The starting design is a nanobody set against a largely helical surface of a bacterial transcriptional regulator from the Rrf2 family. Nothing here is measured in a lab: every structure and every outcome comes from computation.

Target sequence: MFTKSCDYGILATFYIANNSNEKKYVGLKEIADATSIPPHFLSKVLSILVKNKILSSTKGLNGGFKLKRNATKINMLDIIKAIDGTDIFDNCLLGLKECSDENPCLIHDHYKIIKEDFINLLSKETLQVLIEHLKNRENKN

Starting nanobody: QVQLQESGGGLVQAGGSLRLSCAASGSISRNPAMGWYRQAPGKQREFVAISDGEEIDYAGSVKGRFTISRDNAKNTVYLQMNSLEPEDTAVYYCNVAEPFKQYWGQGTQVTVSA

Computed backbone of the complex, before any changes:
């Protein structure tokens, strides 16, 4: 459904959210080692997330990445849009350019419902919610 | 539970070519990142090439001479090495990466004589 870059972005941003704070940036090597994202692809994805104001960065020996905004203000949809854009949400499932509410394809109305529900789910899954889910699973184990 | 088997190493004269293969078996994610690293005696392991199925990257020292490719149906990654030089002599390791996990092969020796 989403690109490998999008997968890397979600994994990396989650790691950063869980391991950085006001005073601490998380470096590229630490992120790559922990997530097993290939460093060369990770650096490209992190640059995109900084450009889209999801992450902030500082250069230098002690540089790295942290969230640009509070974890309650960053959701899965924000990350996906930053990396993959909106085409998956705007396109017809069958690839028909003329497909619209006014000129629906065979499955337009049913697909629209599923797509809207999916977008709503992604909007509710903030980084804060995901961190809380992780903590709850660790307590059960 | 992931097993990696490299093959294709050997001895070759400078200017020659070799093709390395690495087959992955076991329970791995769909379309993991697959690549090659190498380690010469007395040196740290260094990056050679990687493919995640959508993008490919190479170390500067091998760009233009080496080509990575993959057969996703066989979970196999290849490294075509052309215009080999003595400094390419190393043990070459296959690497498979999935979220939070990496797997390494046992390595295959490549030796390039003058």
């Amino acid at each position: 459904m989403f690109t490998k870059s999008c997968d890397y972005g979600i994994l990396a941003t989650f790691y950063i959210a869980n391991n950085s704070n006001e005073k601490k940036y998380v470096g590229l090597k630490e992120i790559a080692d922990a997530t097993s994202i290939p460093p060369h692809f990770l650096s490209k994805v992190l640059s995109i997330l900084v450009k889209n104001k999801i992450l902030s960065s500082t250069k230098g020996l002690n540089g790295g990445f942290k969230l640009k905004r509070n974890a309650t203000k960053i959701n899965m949809l924000d990350i996906i849009k930053a990396i993959d854009g909106t085409d998956i949400f705007d396109n017809c499932l069958l690839g028909l350019k003329e497909c619209s509410d006014e000129n629906p394809c065979l499955i337009h109305d049913h697909y629209k419902i599923i797509k809207e529900d999916f977008i709503n789910l992604l909007s509710k899954e903030t980084l804060q919610v995901l961190i809380e889910h992780l903590k709850n699973r660790e307590n059960k184990n | 539970q992931v097993q990696l088997q490299e093959s294709g190493g050997g001895l070759v004269q400078a200017g020659g070519s070799l093709r390395l293969s690495c087959a992955a078996s076991g329970s791995i994610s769909r379309n993991p990142a697959m690549g090659w690293y190498r380690q010469a005696p007395g040196k740290q392991r260094e990056f050679v090439a990687i493919s995640d199925g959508e993008e490919i990257d190479y170390a500067g020292s091998v760009k233009g001479r080496f080509t990575i490719s993959r057969d996703n149906a066989k979970n196999t990654v290849y490294l075509q090495m052309n215009s080999l030089e003595p400094e390419d002599t190393a043990v070459y390791y296959c690497n498979v990466a999935e979220p939070f996990k990496q797997y390494w092969g046992q390595g295959t020796q490549v030796t390039v004589s003058a």

Residues are numbered sequentially along each chain, not by an antibody scheme. The nanobody's CDR1 loop touches target Lys4 and Pro38. CDR2 lies across Thr3, Lys4, Tyr8, Pro38, His40, Phe41 and Lys44, with framework residue Phe47 also resting on His40. CDR3 covers Leu11 and the stretch from Ala34 to Ser36. Each mutant carries one nanobody substitution and is compared with the parent, meaning the best design so far.

What does Gln102Tyr do in CDR3?

Result: The mutant is predicted to bind far more weakly. Gln102 rests against target Ser36, and with tyrosine there is no reliable binding pose. A rigid ring may fit poorly where a flexible amide lay.

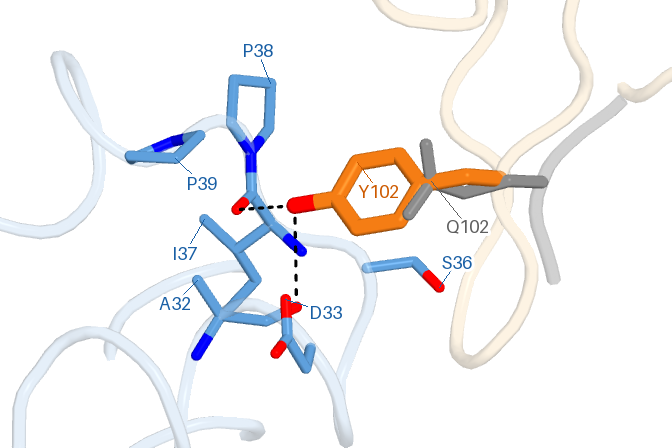
Gln102Tyr near target Ser36, Ile37 and Pro38, with the old side chain gray, the new one orange and the target blue. Only one of the repeated predictions is pictured each time, with dashes for its possible hydrogen bonds; the description keeps to bonds found in a majority of the models.

How does Glu98Thr, also in CDR3, fare?

Result: The calculation disfavors it. Glu98 only grazes target Thr35 and Ser36, yet the mutant cannot be placed with confidence. Such light contact does not explain the loss.

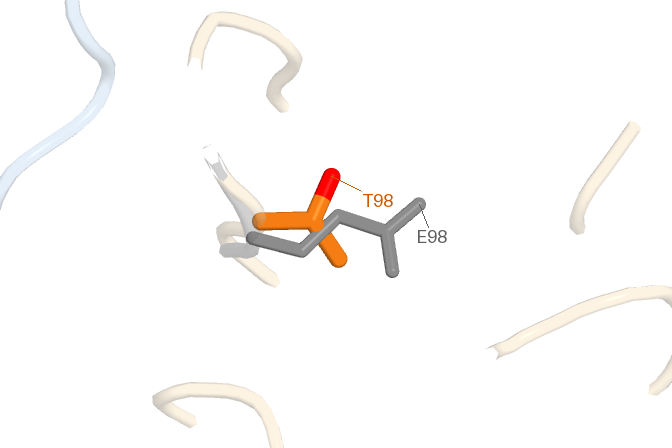
Glu98Thr, with no target residue close enough to draw.

What happens with Asp52Tyr in CDR2?

Result: It is expected to hurt badly. Asp52 nestles among target Lys4, Tyr8 and Phe41 and hydrogen bonds to Tyr8. The mutant has no dependable pose, perhaps because this spot suits a small polar group and lacks room for a ring.

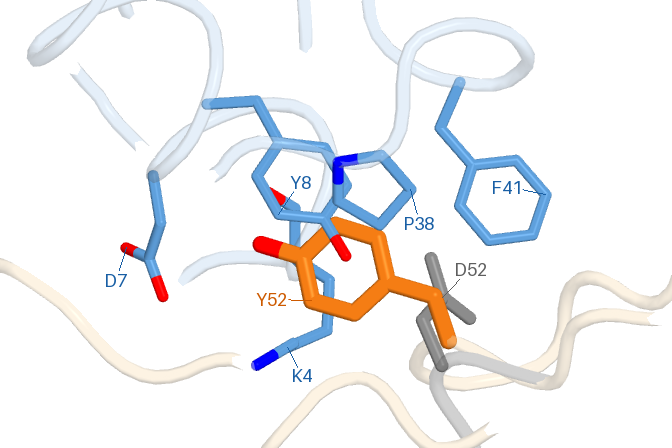
Asp52Tyr, overlaid on the parent's pose, with target Lys4, Tyr8 and Phe41.

And Glu54Ile, further along that loop?

Result: A much weaker binder is expected. Glu54 lies against target Thr3 and Lys4 and hydrogen bonds to the Lys4 backbone. Isoleucine's side chain cannot form such a bond, which may be why no convincing complex emerges.

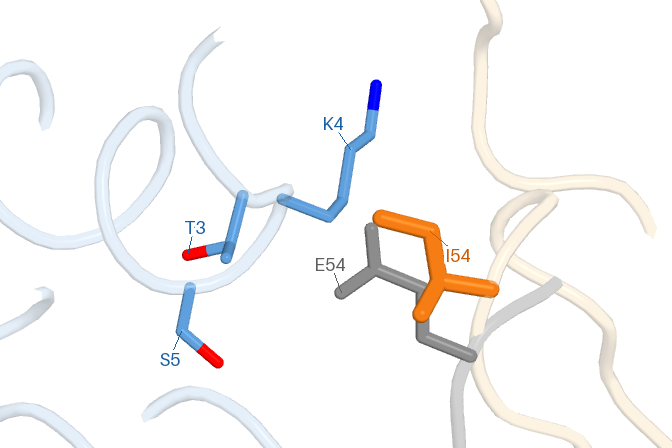
Glu54Ile beside target Thr3, Lys4 and Ser5.

Back in CDR3, what about Glu98Asn?

Result: This is predicted to be very harmful. Asparagine is polar but, like threonine, shorter than glutamate and uncharged, and the pose again becomes uncertain. Since Glu98 hardly meets the target, its role may lie in shaping the loop.

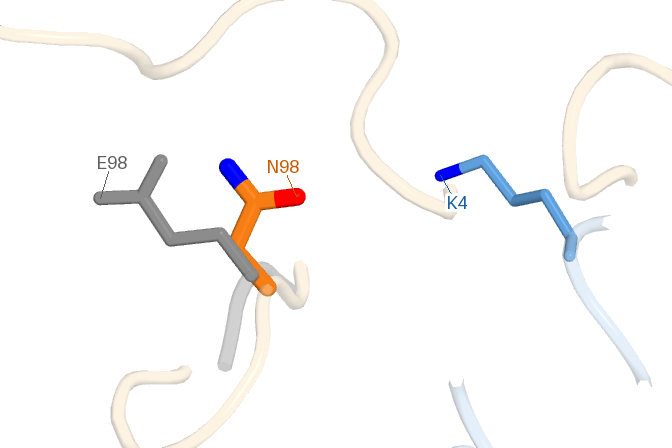
Glu98Asn with target Lys4.

What comes of Phe100Trp in the middle of CDR3?

Result: The mutant is predicted to bind more tightly and becomes the parent. Phe100 packs against target Leu11, Ala34 and Thr35, with a backbone-to-backbone hydrogen bond to Thr35. Tryptophan keeps all of this and also reaches Phe14 and Tyr15, so its larger ring appears to cover more of a hydrophobic patch.

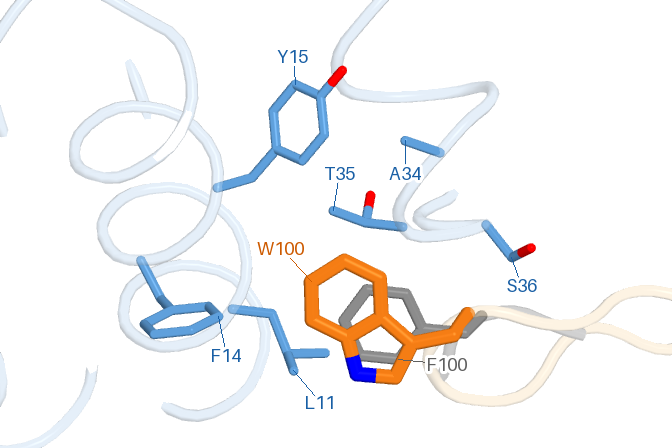
Phe100Trp among target Leu11, Phe14, Tyr15, Ala34 and Thr35.

How does CDR2 respond to Glu55Tyr?

Result: Weaker binding is predicted. Glu55 leans on target Phe41 and forms a salt bridge with Lys44. Tyrosine still meets Phe41 but gives up the charge pair, the likely cost.

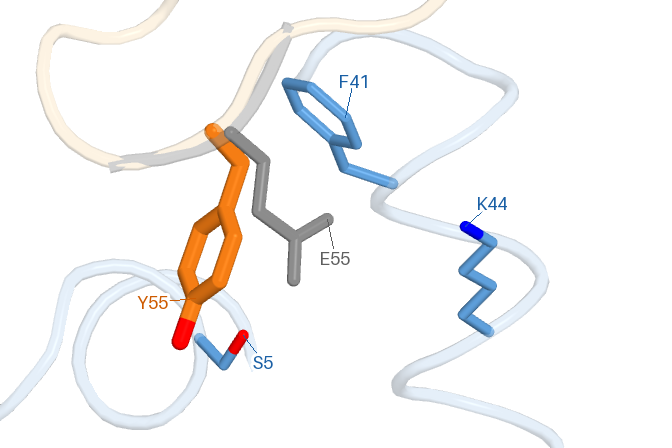
Glu55Tyr with target Phe41 and Lys44.

What is the effect of Pro99Ile in CDR3?

Result: It is strongly disfavored by the calculation. Pro99 sits against target Leu11, and although isoleucine is also hydrophobic, the mutant finds no settled pose. Proline's ring restricts the backbone and may help aim the neighboring Trp100.

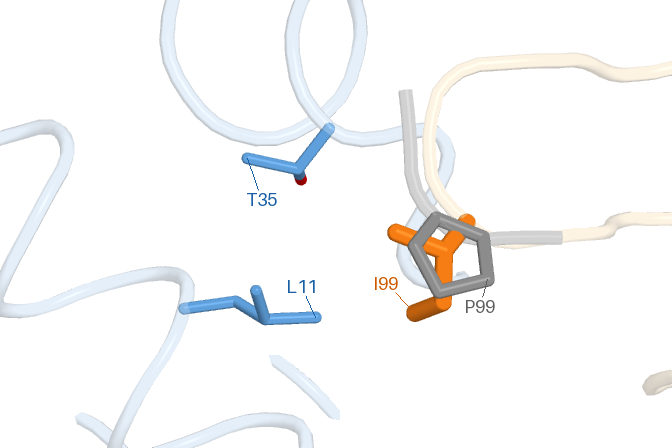
Pro99Ile near target Leu11 and Thr35.

Next door, what does Trp100Leu do?

Result: The mutant is expected to be a far weaker binder. Trp100 spans the target patch from Leu11 to Thr35, while the leucine version yields no trustworthy pose. With tryptophan ahead of phenylalanine and leucine well behind, broad aromatic surface seems to matter.

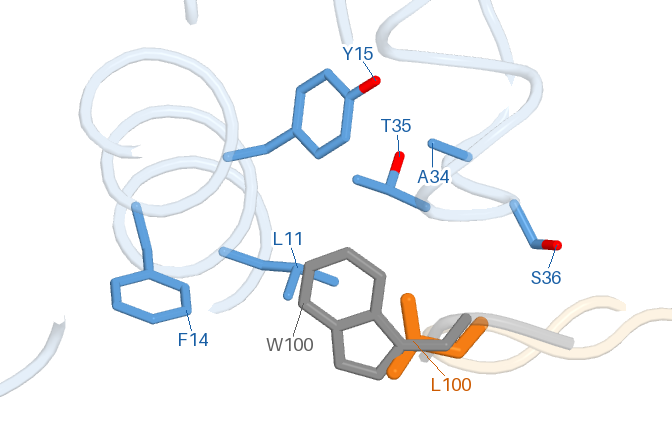
Trp100Leu with target Leu11, Phe14, Tyr15 and Thr35.

Over in CDR1, how does Pro32Leu fare?

Result: It is predicted to be helpful, and it joins Trp100 in the parent. Pro32 merely brushes target Lys4, whereas Leu32 packs against Tyr8 and Leu11 and hydrogen bonds to Tyr8 through its backbone. Leucine offers more hydrophobic reach and frees the backbone NH that proline lacks, and either could contribute. Elsewhere, nanobody Arg30 gains a salt bridge with target Asp7, and the Glu98 backbone bonds to target Ser36.

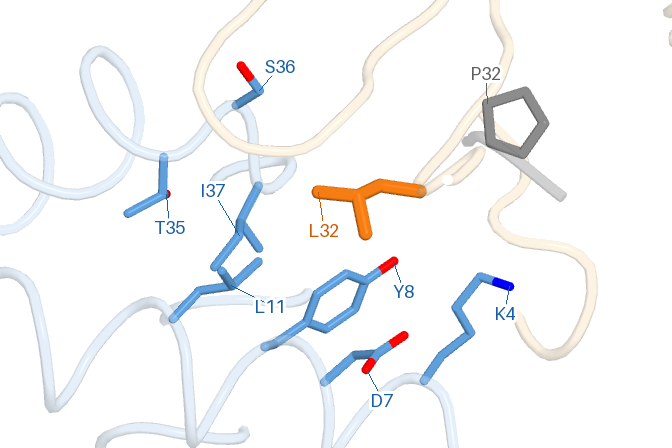
Pro32Leu near target Lys4, Asp7, Tyr8 and Leu11.

What does this parent make of Glu98Tyr?

Result: The substitution is expected to hurt a great deal, and no credible pose remains. Glu98's hydrogen bond to target Ser36 uses its backbone, which tyrosine shares, so an indirect effect on the loop is again plausible.

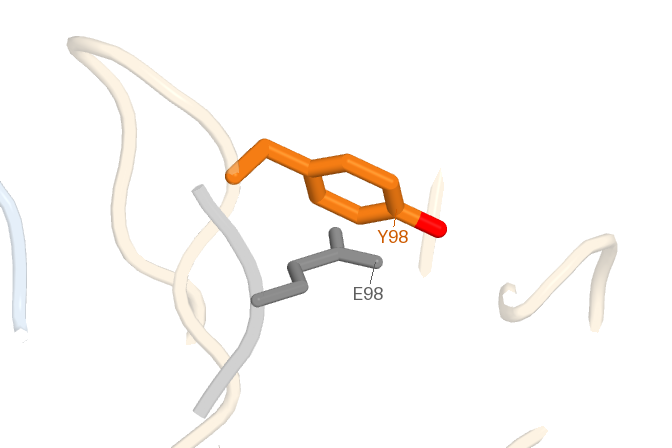
Glu98Tyr, with no target residue within drawing range.

What about Glu55Trp in CDR2?

Result: Binding is predicted to be much weaker. Like tyrosine, tryptophan cannot replace the salt bridge to target Lys44. This time the whole pose is in doubt, possibly because the larger ring is also harder to fit beside Phe41.

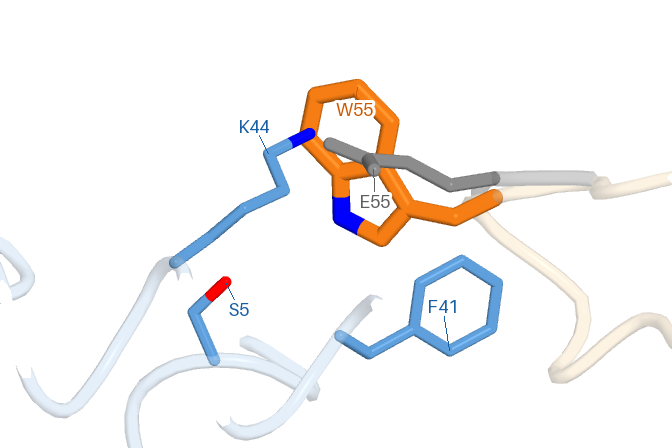
Glu55Trp, overlaid on the parent's pose, with target Ser5, Phe41 and Lys44.

How does Trp100Leu behave with Leu32 in place?

Result: It is again predicted to be very harmful, leaving no well-defined complex. The extra CDR1 packing apparently cannot make up for losing the ring that reaches target Phe14 and Tyr15.

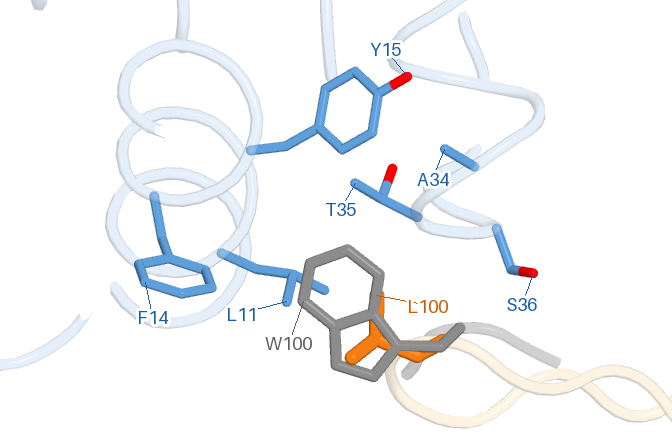
Trp100Leu in the Leu32 background, with target Leu11, Phe14 and Tyr15.

What follows from Asp57Ala in CDR2?

Result: The calculation favors it, so Ala57 is carried forward. Both aspartate and alanine pack against target His40 and Phe41, but a methyl group may suit these rings better than a carboxylate that must shed water. Nanobody Phe47 regains its starting contact with His40, as does Glu54 with Thr3, while the Arg30 salt bridge to Asp7 drops out.

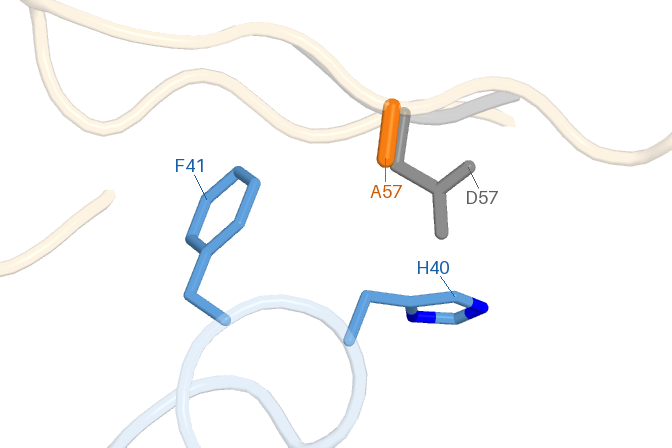
Asp57Ala beside target His40 and Phe41.

What does Arg30Ile do in CDR1?

Result: This mutant is expected to be a weaker binder. Arg30 only skims target Asp7 and Leu11, and isoleucine makes no lasting contact. Nanobody Asn31 and Gln102 gain contacts, but Leu32 loses its Tyr8 hydrogen bond and Leu11 packing, and Glu98 its bond to Ser36. The harm may come from repositioned neighbors.

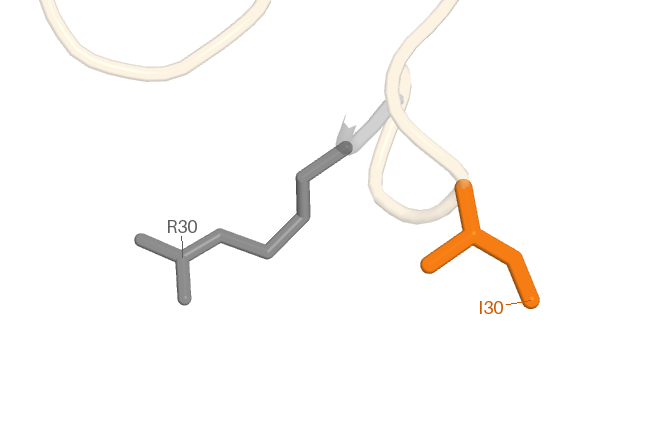
Arg30Ile, with the parent overlaid on the mutant's pose and no target residue near enough to draw.

How does Gln102Lys fare in CDR3?

Result: It is predicted to be harmful, though less so than tyrosine was in the starting design. Lysine still lies against target Ser36. Arg30 pairs with target Asp7 again and Leu32 touches Ile37, but Leu32's hydrogen bond to Tyr8 is lost. The local contact does not explain the preference for glutamine.

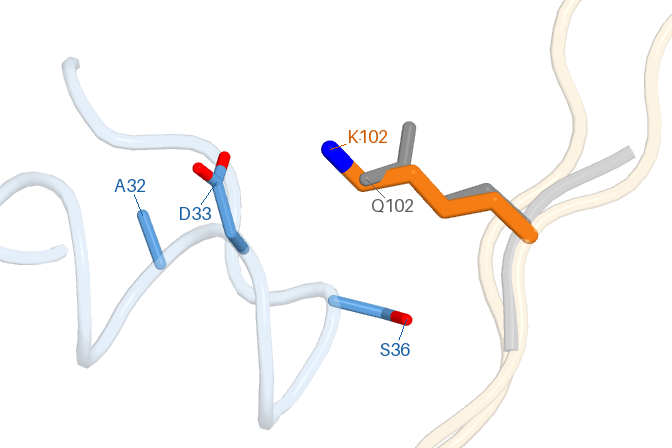
Gln102Lys near target Ala32, Asp33 and Ser36.

And Ala97Ser, at the start of CDR3?

Result: It is predicted to be harmless but no better, so the parent keeps Ala97. Serine retains the packing on target Ser36 and adds a hydrogen bond to its backbone. Other contacts appear, including Arg30 with target Asp7, while the backbone bonds from Leu32 to Tyr8 and Glu98 to Ser36 vanish. Gains and losses seem to cancel.

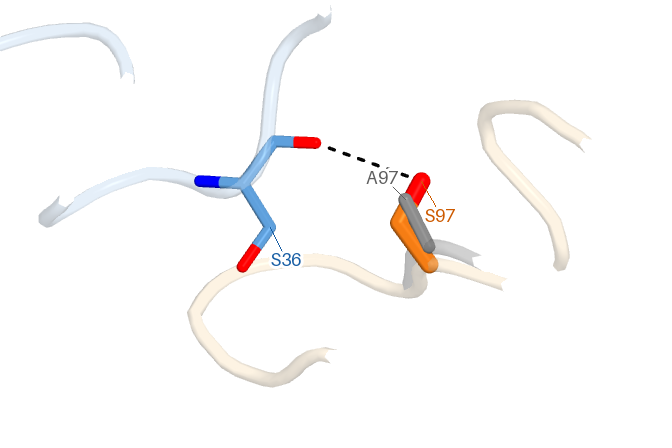
Ala97Ser beside target Ser36.

What happens with Glu98Gly?

Result: Far weaker binding is predicted, with no pose firm enough to interpret. Glycine could in principle keep the backbone bond to target Ser36, but it may leave the loop too flexible. The contacts do not reveal why glutamate beats every replacement tried.

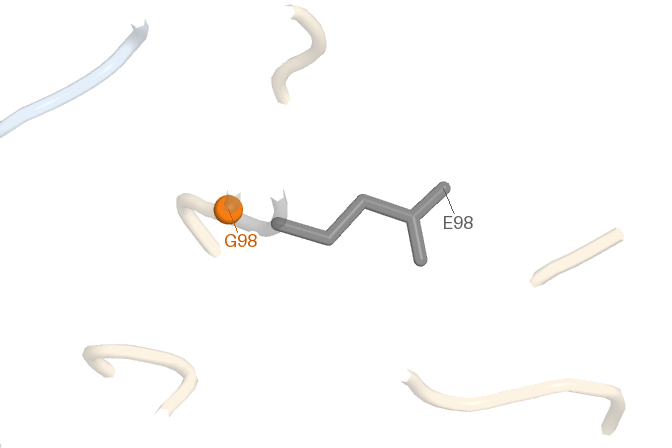
Glu98Gly, with no target residue close enough to show.

The best design combines Pro32Leu, Asp57Ala and Phe100Trp. It is predicted to bind far more tightly than the starting nanobody, although confidence in its modelled interface is only moderate.

Final nanobody: QVQLQESGGGLVQAGGSLRLSCAASGSISRNLAMGWYRQAPGKQREFVAISDGEEIAYAGSVKGRFTISRDNAKNTVYLQMNSLEPEDTAVYYCNVAEPWKQYWGQGTQVTVSA

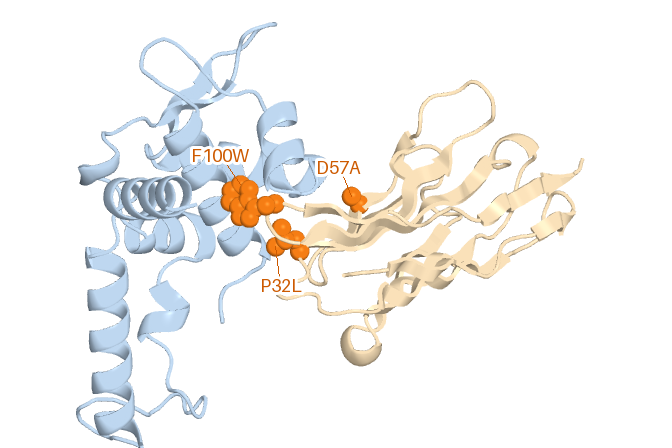
The final complex, with the target pale blue, the nanobody pale orange and the substituted side chains as orange spheres.

For this target, the predictions favor a large aromatic at nanobody position 100, covering target Leu11, Phe14 and Tyr15, and leucine at 32, against Tyr8 and Leu11. Beside target His40 and Phe41, they prefer a small, neutral alanine at 57. Elsewhere in CDR2 they favor keeping the acids: Asp52 for target Tyr8, Glu54 for the Lys4 backbone and Glu55 for the charge of Lys44.

They also favor leaving nanobody Arg30, Glu98, Pro99 and Gln102 alone, however modest their contacts look, while position 97 accepts alanine or serine. The changes to avoid are aromatic rings at 52, 55, 98 or 102, isoleucine at 30, 54 or 99, shorter side chains at 98, lysine at 102 and leucine at 100.